Side-chain replacements in a minibinder against a STAS domain-containing protein

The target is a STAS domain-containing protein from Gammaproteobacteria.

Target sequence: MQTGKLLAAAAEQTYVLKLVGDVRLTLCCTLDKLFEEIFSSKLQSIVIDLTEAINLDSTTLGLLARVAMKARQEGVSTPTIVSSNSDITQLLHSMGFEQYFVIVSRPIKGFEQLEEIPQLSGSEDHIRHQVLNAHRVLMDMNEHNREAFHSVVQALEACSTPEPHH

Starting binder sequence: SREIILYQLVEFLDEVVDVGLLKPGKFWEEIVSALIEAIKGYPNLKEKVRKILEKALEKYPSEETKKTVDRFMEELK

Predicted starting complex, target first:
Amino acid sequence: MQTGKLLAAAAEQTYVLKLVGDVRLTLCCTLDKLFEEIFSSKLQSIVIDLTEAINLDSTTLGLLARVAMKARQEGVSTPTIVSSNSDITQLLHSMGFEQYFVIVSRPIKGFEQLEEIPQLSGSEDHIRHQVLNAHRVLMDMNEHNREAFHSVVQALEACSTPEPHH
Amino acid sequence: SREIILYQLVEFLDEVVDVGLLKPGKFWEEIVSALIEAIKGYPNLKEKVRKILEKALEKYPSEETKKTVDRFMEELK
């Protein structure tokens, strides 16, 4: 399966993040850093392009959902997801992503100079923290997700030192 | 749908084993136990979990791990 990678561009007040291939928790520290940078700037809109994604793991999905929740908290426009693969779109719907994103099937034009973002390494503790946080976000999205992810979150919490701020 | 979410949980278990996020032990067993119950109606997911359990024993060979894996293999029948 194709190794996942991230491409990004910012133009005017829009940030575009493209996920390519099989995107998994190995990119979680990179995604965390990118999202921190997005919300430290004055961007008005966020576009997540999944048109070349083959697969997204639950950690990646939770990190994407966290972006939408933070945008809501900070008054940023509802993020847009572009998805043309029916398997990916069905995955997003199964977890209730349409409650947090505007999901469209047509490619976004005007962002032709996407640059690949090098993968950041992270400590084992940082990765565990991002994995735990991502699954908490998924669990909290709706009651169906809460039922599905409750045991995983409990197990991750029991193995981790609680973060004072999350 | 339920099958899609269960597939994601099975893939998460596979990642846990691959990266060593949770070693076999009490909390790992709670995740596996809950997952086995949920996937009883899905033979393809049961087979994936069997392969993941075999990988876990290969990666963490110990008498405790073997006992745990053998028990879960029986539950997957």
């Amino acid at each position: 399966m194709q190794t996942g990678k991230l491409l990004a561009a910012a133009a005017e007040q829009t940030y575009v993040l493209k996920l390519v291939g099989d995107v998994r928790l190995t990119l979680c520290c990179t995604l965390d850093k990118l999202f921190e940078e997005i919300f430290s700037s004055k961007l008005q809109s966020i576009v997540i392009d999944l048109t070349e994604a083959i697969n997204l793991d639950s950690t990646t999905l939770g990190l994407l959902a966290r972006v939408a929740m933070k945008a809501r908290q900070e008054g940023v426009s509802t993020p847009t997801i572009v998805s043309s693969n029916s398997d990916i779109t069905q995955l997003l719907h199964s977890m209730g992503f349409e409650q947090y994103f505007v999901i469209v099937s047509r490619p976004i034009k005007g962002f032709e100079q996407l640059e690949e973002i090098p993968q950041l390494s992270g400590s084992e503790d940082h990765i565990r923290h991002q994995v735990l946080n991502a699954h908490r976000v998924l669990m909290d999205m709706n009651e169906h997700n809460r039922e599905a992810f409750h045991s995983v979150v409990q197990a991750l919490e029991a193995c981790s030192t609680p973060e004072p701020h999350h | 749908s339920r099958e899609i979410i269960l597939y994601q949980l099975v893939e998460f278990l596979d990642e846990v084993v691959d990266v060593g996020l949770l070693k076999p032990g009490k909390f790992w067993e709670e995740i596996v136990s809950a997952l086995i119950e949920a996937i009883k109606g899905y033979p393809n997911l049961k087979e994936k979990v069997r392969k993941i359990l075999e990988k876990a024993l290969e990666k963490y060979p110990s008498e405790e791990t073997k006992k745990t894996v053998d028990r879960f293999m029986e539950e997957l029948k």

All structures and changes in binding described here are computed predictions, not lab measurements.

The first mutant changes Leu9 to Phe in the binder's first helix, and it ranks far lower than the starting design. Leu9 rests against the target's Phe149, whereas with Phe the model cannot place the binder reliably. The ring may be too bulky, though there are no dependable new contacts to confirm that. Leu9 stays.

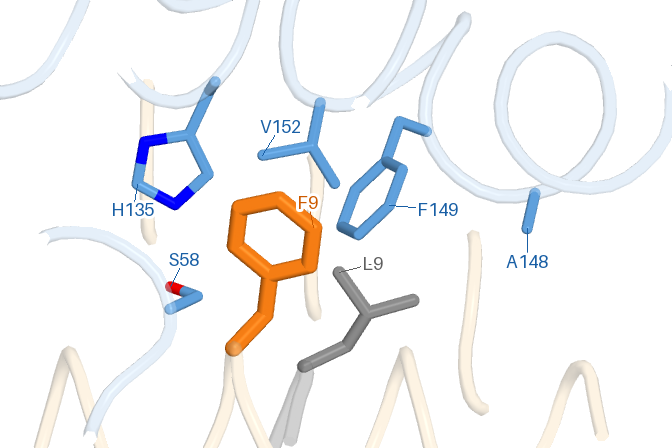
Leu9 to Phe, with the old side chain in gray, the new one in orange, and target residues including Ala148, Phe149 and Val152 in blue. These views use one predicted model apiece and draw its polar contacts as dashes; the text goes by what most predictions agree on, which may be fewer bonds.

Changing Glu15 to Ser, further along that helix, is predicted to impair binding. Glu15 forms a salt bridge with target Arg24 and touches Leu25 and the like-charged Asp57. Ser hydrogen-bonds to Asp57, and binder Asp14 picks up a bridge to Arg24. These gains apparently fail to offset losing the original bridge and some contacts of binder Gln8 and Phe12, so Glu15 remains.

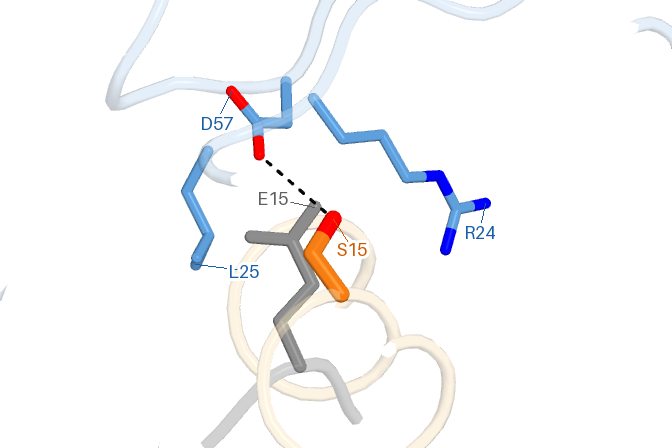
Glu15 to Ser, beside target Arg24, Leu25 and Asp57.

With Glu15 to Tyr, the design is far less likely to bind, by the model, and is set aside. No trustworthy bound arrangement emerges. Tyr removes the charge that pairs with target Arg24 and adds a large ring, and either could be responsible.

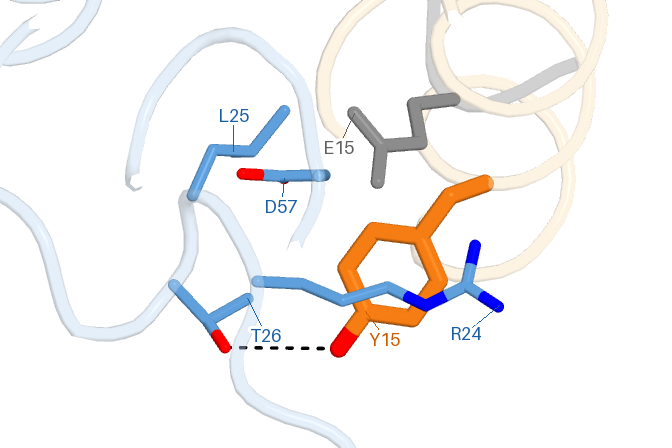
Glu15 to Tyr, with target Arg24, Leu25, Thr26 and Asp57.

Glu15 to Gln ranks far lower than the starting design and is dropped. Gln is about the size of Glu but neutral, and it touches target Arg24 without a salt bridge. Binder Glu11 also loses its bridge to Arg24, and binder Gln8 its hydrogen bond to the backbone of target Ser58, suggesting a wider disturbance of the polar contacts.

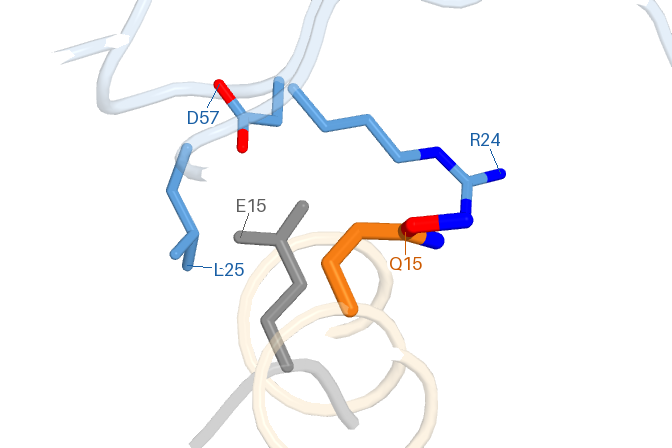
Glu15 to Gln, near target Arg24, Leu25 and Asp57.

In the binder's second helix, Phe27 to Pro is predicted to improve binding. Phe lies against target Ala158 and Cys159; Pro keeps both and adds Ala155. Its compact ring may let the helices sit more snugly. Elsewhere, binder Gln8 gains a hydrogen bond to the backbone of target Leu56. This mutant becomes the best design so far.

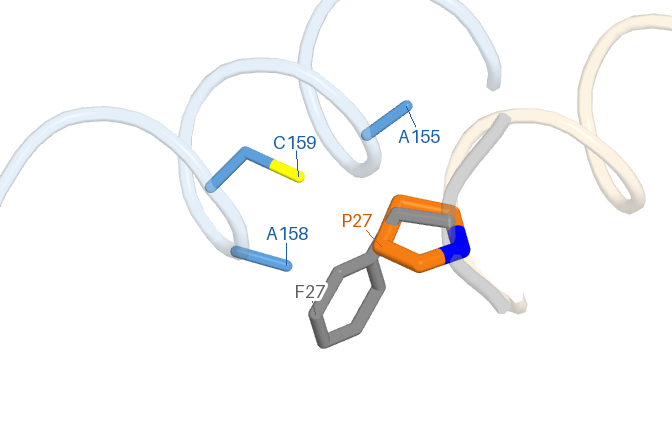
Phe27 to Pro, facing target Ala155, Ala158 and Cys159.

On that background, Phe12 to Trp in the first helix ranks far lower. Phe12 sits in a largely hydrophobic patch of target Val131, His135, Val152 and Leu156. Trp loses Val152, and binder Gln8 loses its hydrogen bonds to the target backbone at Leu56 and Ser58. The larger ring may shift the helix, and Phe12 is retained.

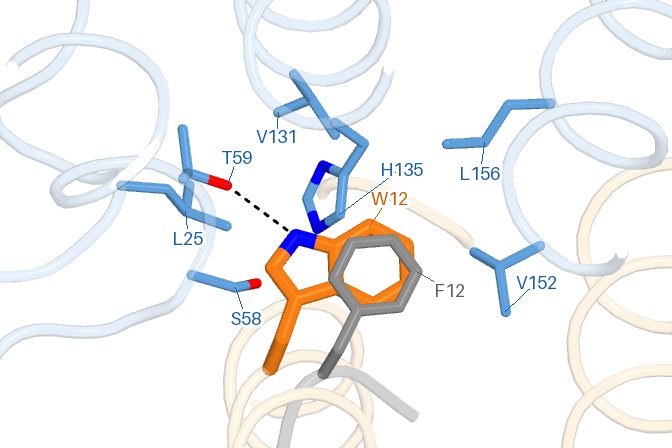
Phe12 to Trp, among target residues including Val131, His135, Val152 and Leu156.

Changing Leu9 to Val makes the design more likely to bind, by the model. Val touches the same target residues that Leu now does, Ala148 and Phe149. The backbone of binder Ser1 gains a hydrogen bond to target Ser94, although some other contacts disappear. Together with the Phe result, this suggests a tight space suited to a small hydrophobic group. Val9 joins Pro27 in the best design so far.

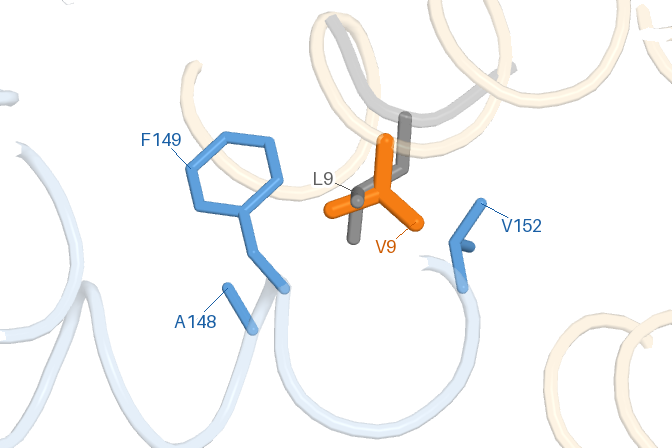
Leu9 to Val, against target Ala148, Phe149 and Val152.

Phe12 to Trp, now alongside Val9, is predicted to impair binding severely and is discarded. Trp keeps most of Phe's partners but loses target Phe149, and the salt bridge between binder Glu15 and target Arg24 breaks. In both backgrounds, then, extra bulk here comes with lost polar contacts elsewhere.

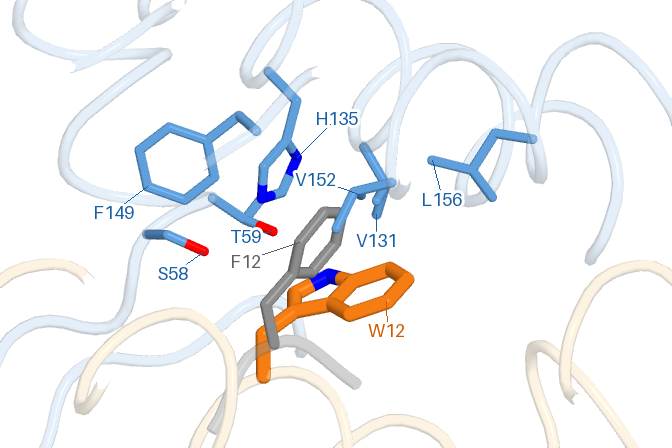
Phe12 to Trp, with target residues including Val131, His135, Phe149 and Leu156.

The replacement Ile31 to Ala, in the second helix, ranks higher. Ile contacts target Ser151 and Val152, while Ala touches only Val152, which binder Leu13 now reaches too. Trimming one side chain plausibly lets another approach the target. The best design so far now carries Val9, Pro27 and Ala31.

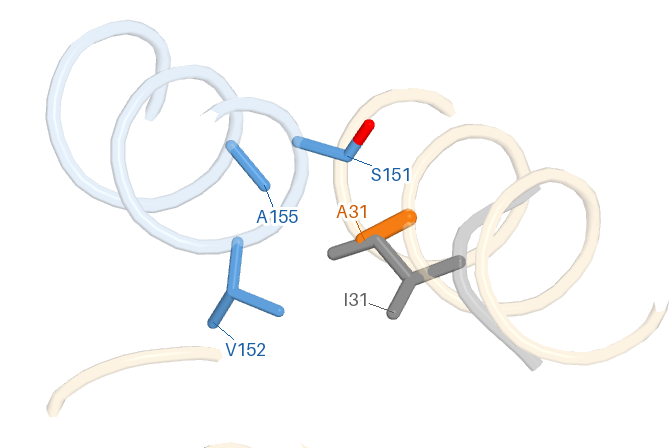
Ile31 to Ala, opposite target Ser151, Val152 and Ala155.

Leu13 to Arg, in the first helix, leaves the design less likely to bind, by the model. Arg still meets target Val152, but binder Ala31 loses that residue and binder Leu22 loses target Cys159. A long, charged side chain probably fits this nonpolar spot poorly, and Leu13 stays.

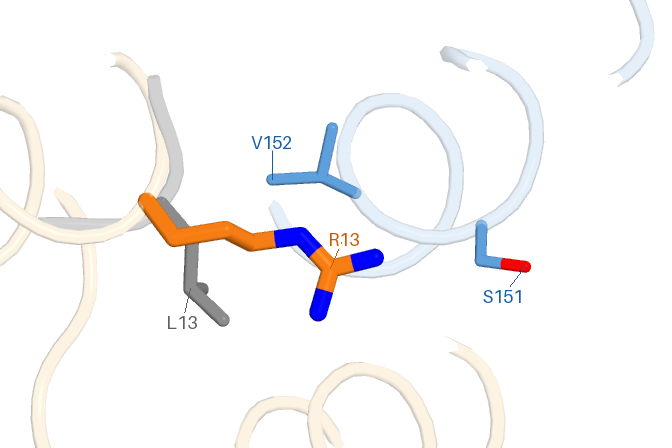
Leu13 to Arg, near target Ser151 and Val152.

In the loop between the binder's first two helices, Leu21 to Met ranks about the same. Leu lies against target Glu124, Arg128 and Val131, and its backbone hydrogen-bonds to Arg128. Met trades Glu124 for Ile127 and preserves the rest, so it seems an adequate hydrophobic substitute. It is not carried forward.

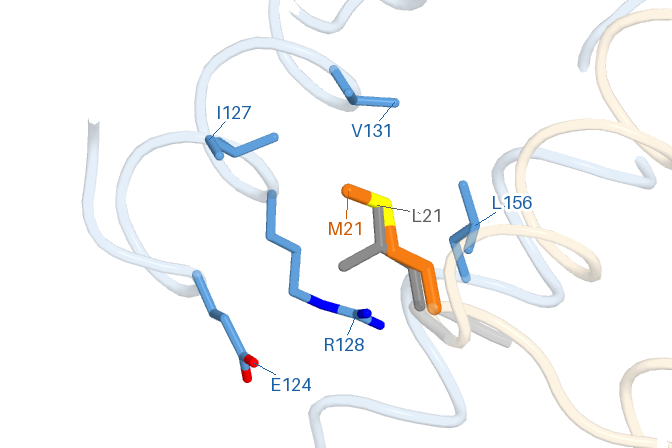
Leu21 to Met, with target residues including Glu124, Ile127, Arg128 and Val131.

Changing Ile5 to Asn, early in the first helix, leaves predicted binding essentially unchanged. Ile touches target Ser94 and Met95, while Asn hydrogen-bonds to target Ser94, His144 and Asn145. Binder Ser1 loses its own bond to Ser94. The new bonds may only repay the lost contacts and the cost of taking an amide out of water. Ile5 is kept.

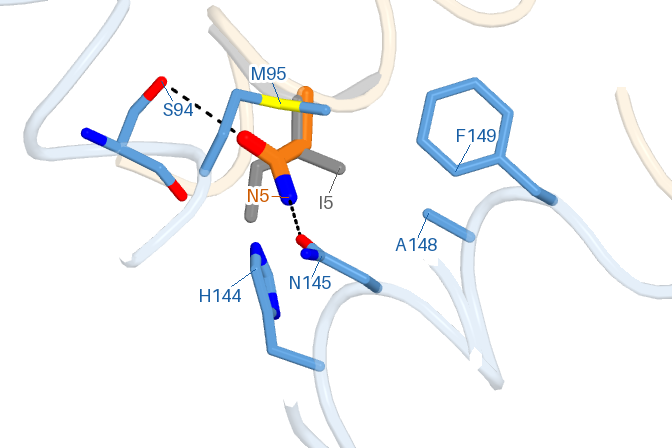
Ile5 to Asn, among target residues including Ser94, Met95, His144 and Asn145.

The Leu21 to Asp mutant ranks far lower and is dropped. Asp makes no consistent contact with the target, giving up both Leu's packing and the backbone hydrogen bond to Arg128. A short carboxylate is probably ill suited to target Val131 and the acidic Glu124, even with an arginine nearby.

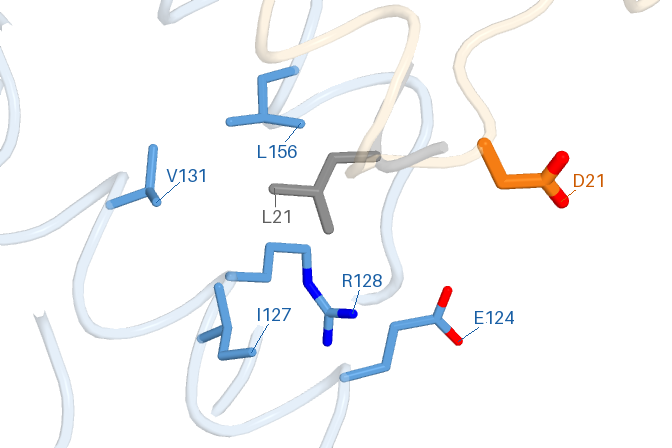
Leu21 to Asp, shown with target residues including Glu124, Arg128 and Val131.

With Phe12 to Leu, the design is about as likely to bind, by the model. Leu holds on to target His135, Phe149 and Val152 but no longer reaches Val131 or Leu156, and binder Gln8 gains contact with Phe149. An aromatic ring appears unnecessary here, although Phe12 stays in place.

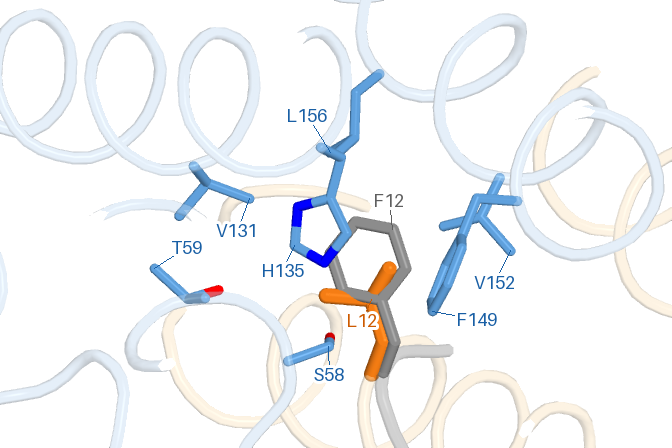
Phe12 to Leu, beside target residues including His135, Phe149 and Val152.

Leu13 to Met ranks level with the best design so far. Where Leu rests on target Val152, Met only grazes it. Close packing here may therefore matter less than avoiding the charge or bulk of Arg. Leu13 is retained.

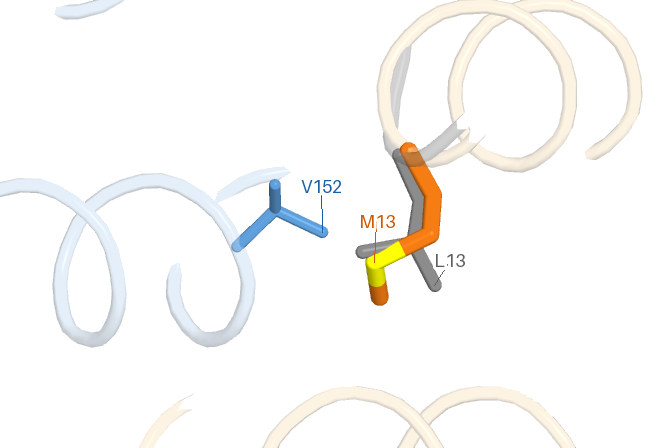
Leu13 to Met, next to target Val152.

The replacement Leu21 to Lys is predicted to impair binding and is not kept. Lys touches only target Ile127, losing Leu's contacts with Glu124, Arg128 and Val131 along with the backbone hydrogen bond. Since both charges fare badly and Met is tolerated, this position seems to need a nonpolar side chain.

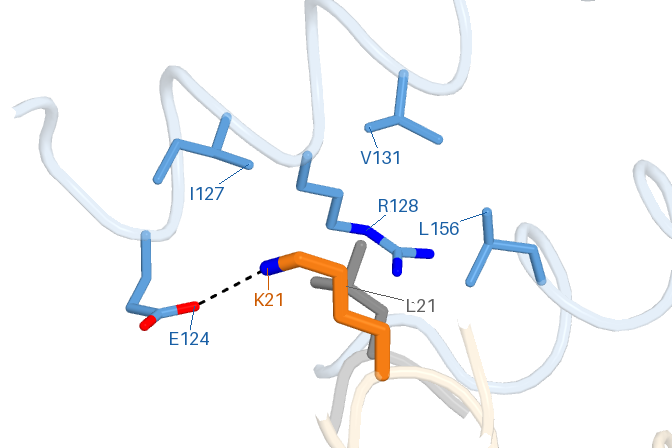
Leu21 to Lys, near target residues including Glu124, Ile127 and Arg128.

Glu15 to Gln, now in the design carrying Val9, Pro27 and Ala31, ranks about the same. Gln keeps contact with target Leu25 and hydrogen-bonds to Asp57, while binder positions 11 and 15 both lose their salt bridges to target Arg24. Turning repulsion from Asp57 into a hydrogen bond may compensate. However, Ser makes such a bond in the starting design and still ranks lower, so the contacts do not fully explain the difference. Glu15 stays.

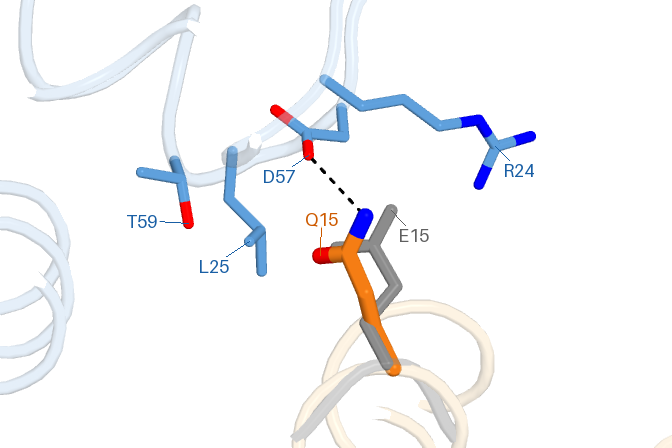
Glu15 to Gln, with target Arg24, Leu25, Asp57 and Thr59.

The best design overall combines Leu9 to Val, Phe27 to Pro and Ile31 to Ala. It ranks far higher than the start, and its interface is predicted with confidence.

Final binder sequence: SREIILYQVVEFLDEVVDVGLLKPGKPWEEAVSALIEAIKGYPNLKEKVRKILEKALEKYPSEETKKTVDRFMEELK

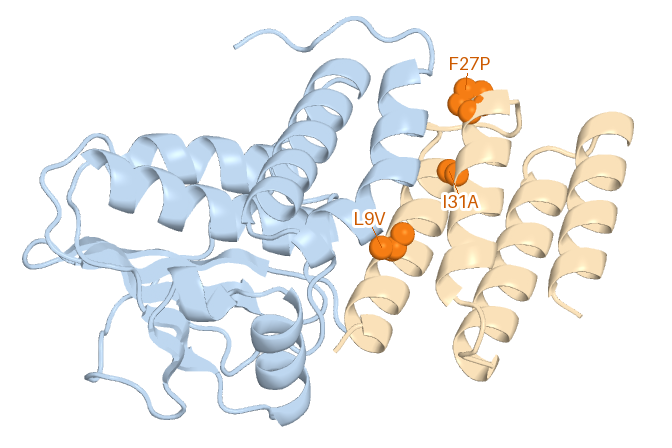
The whole final complex, with the target in pale blue, the binder in pale orange and the side chains that differ from the start as orange spheres.

For this target, the predictions favor a binder that lays compact, nonpolar side chains along the stretch from target Ala148 to Cys159. That means Val at binder position 9, Pro at 27 and Ala at 31, each smaller than the residue it replaces. Binder position 12 takes Phe or Leu against target His135, Phe149 and Val152. Positions 13 and 21 take Leu or Met, with the backbone at 21 bonded to target Arg128.

Around that core, the best model has binder Gln8 bonded to the backbone of target Ser58, and binder Glu11 and Glu15 paired with target Arg24. Glu is the safest choice at 15, since Gln is tolerated in only one of two backgrounds, while position 5 accepts either Ile or Asn. The predictions argue against Phe at 9, Trp at 12, Arg at 13, Ser or Tyr at 15, and a charge of either sign at 21.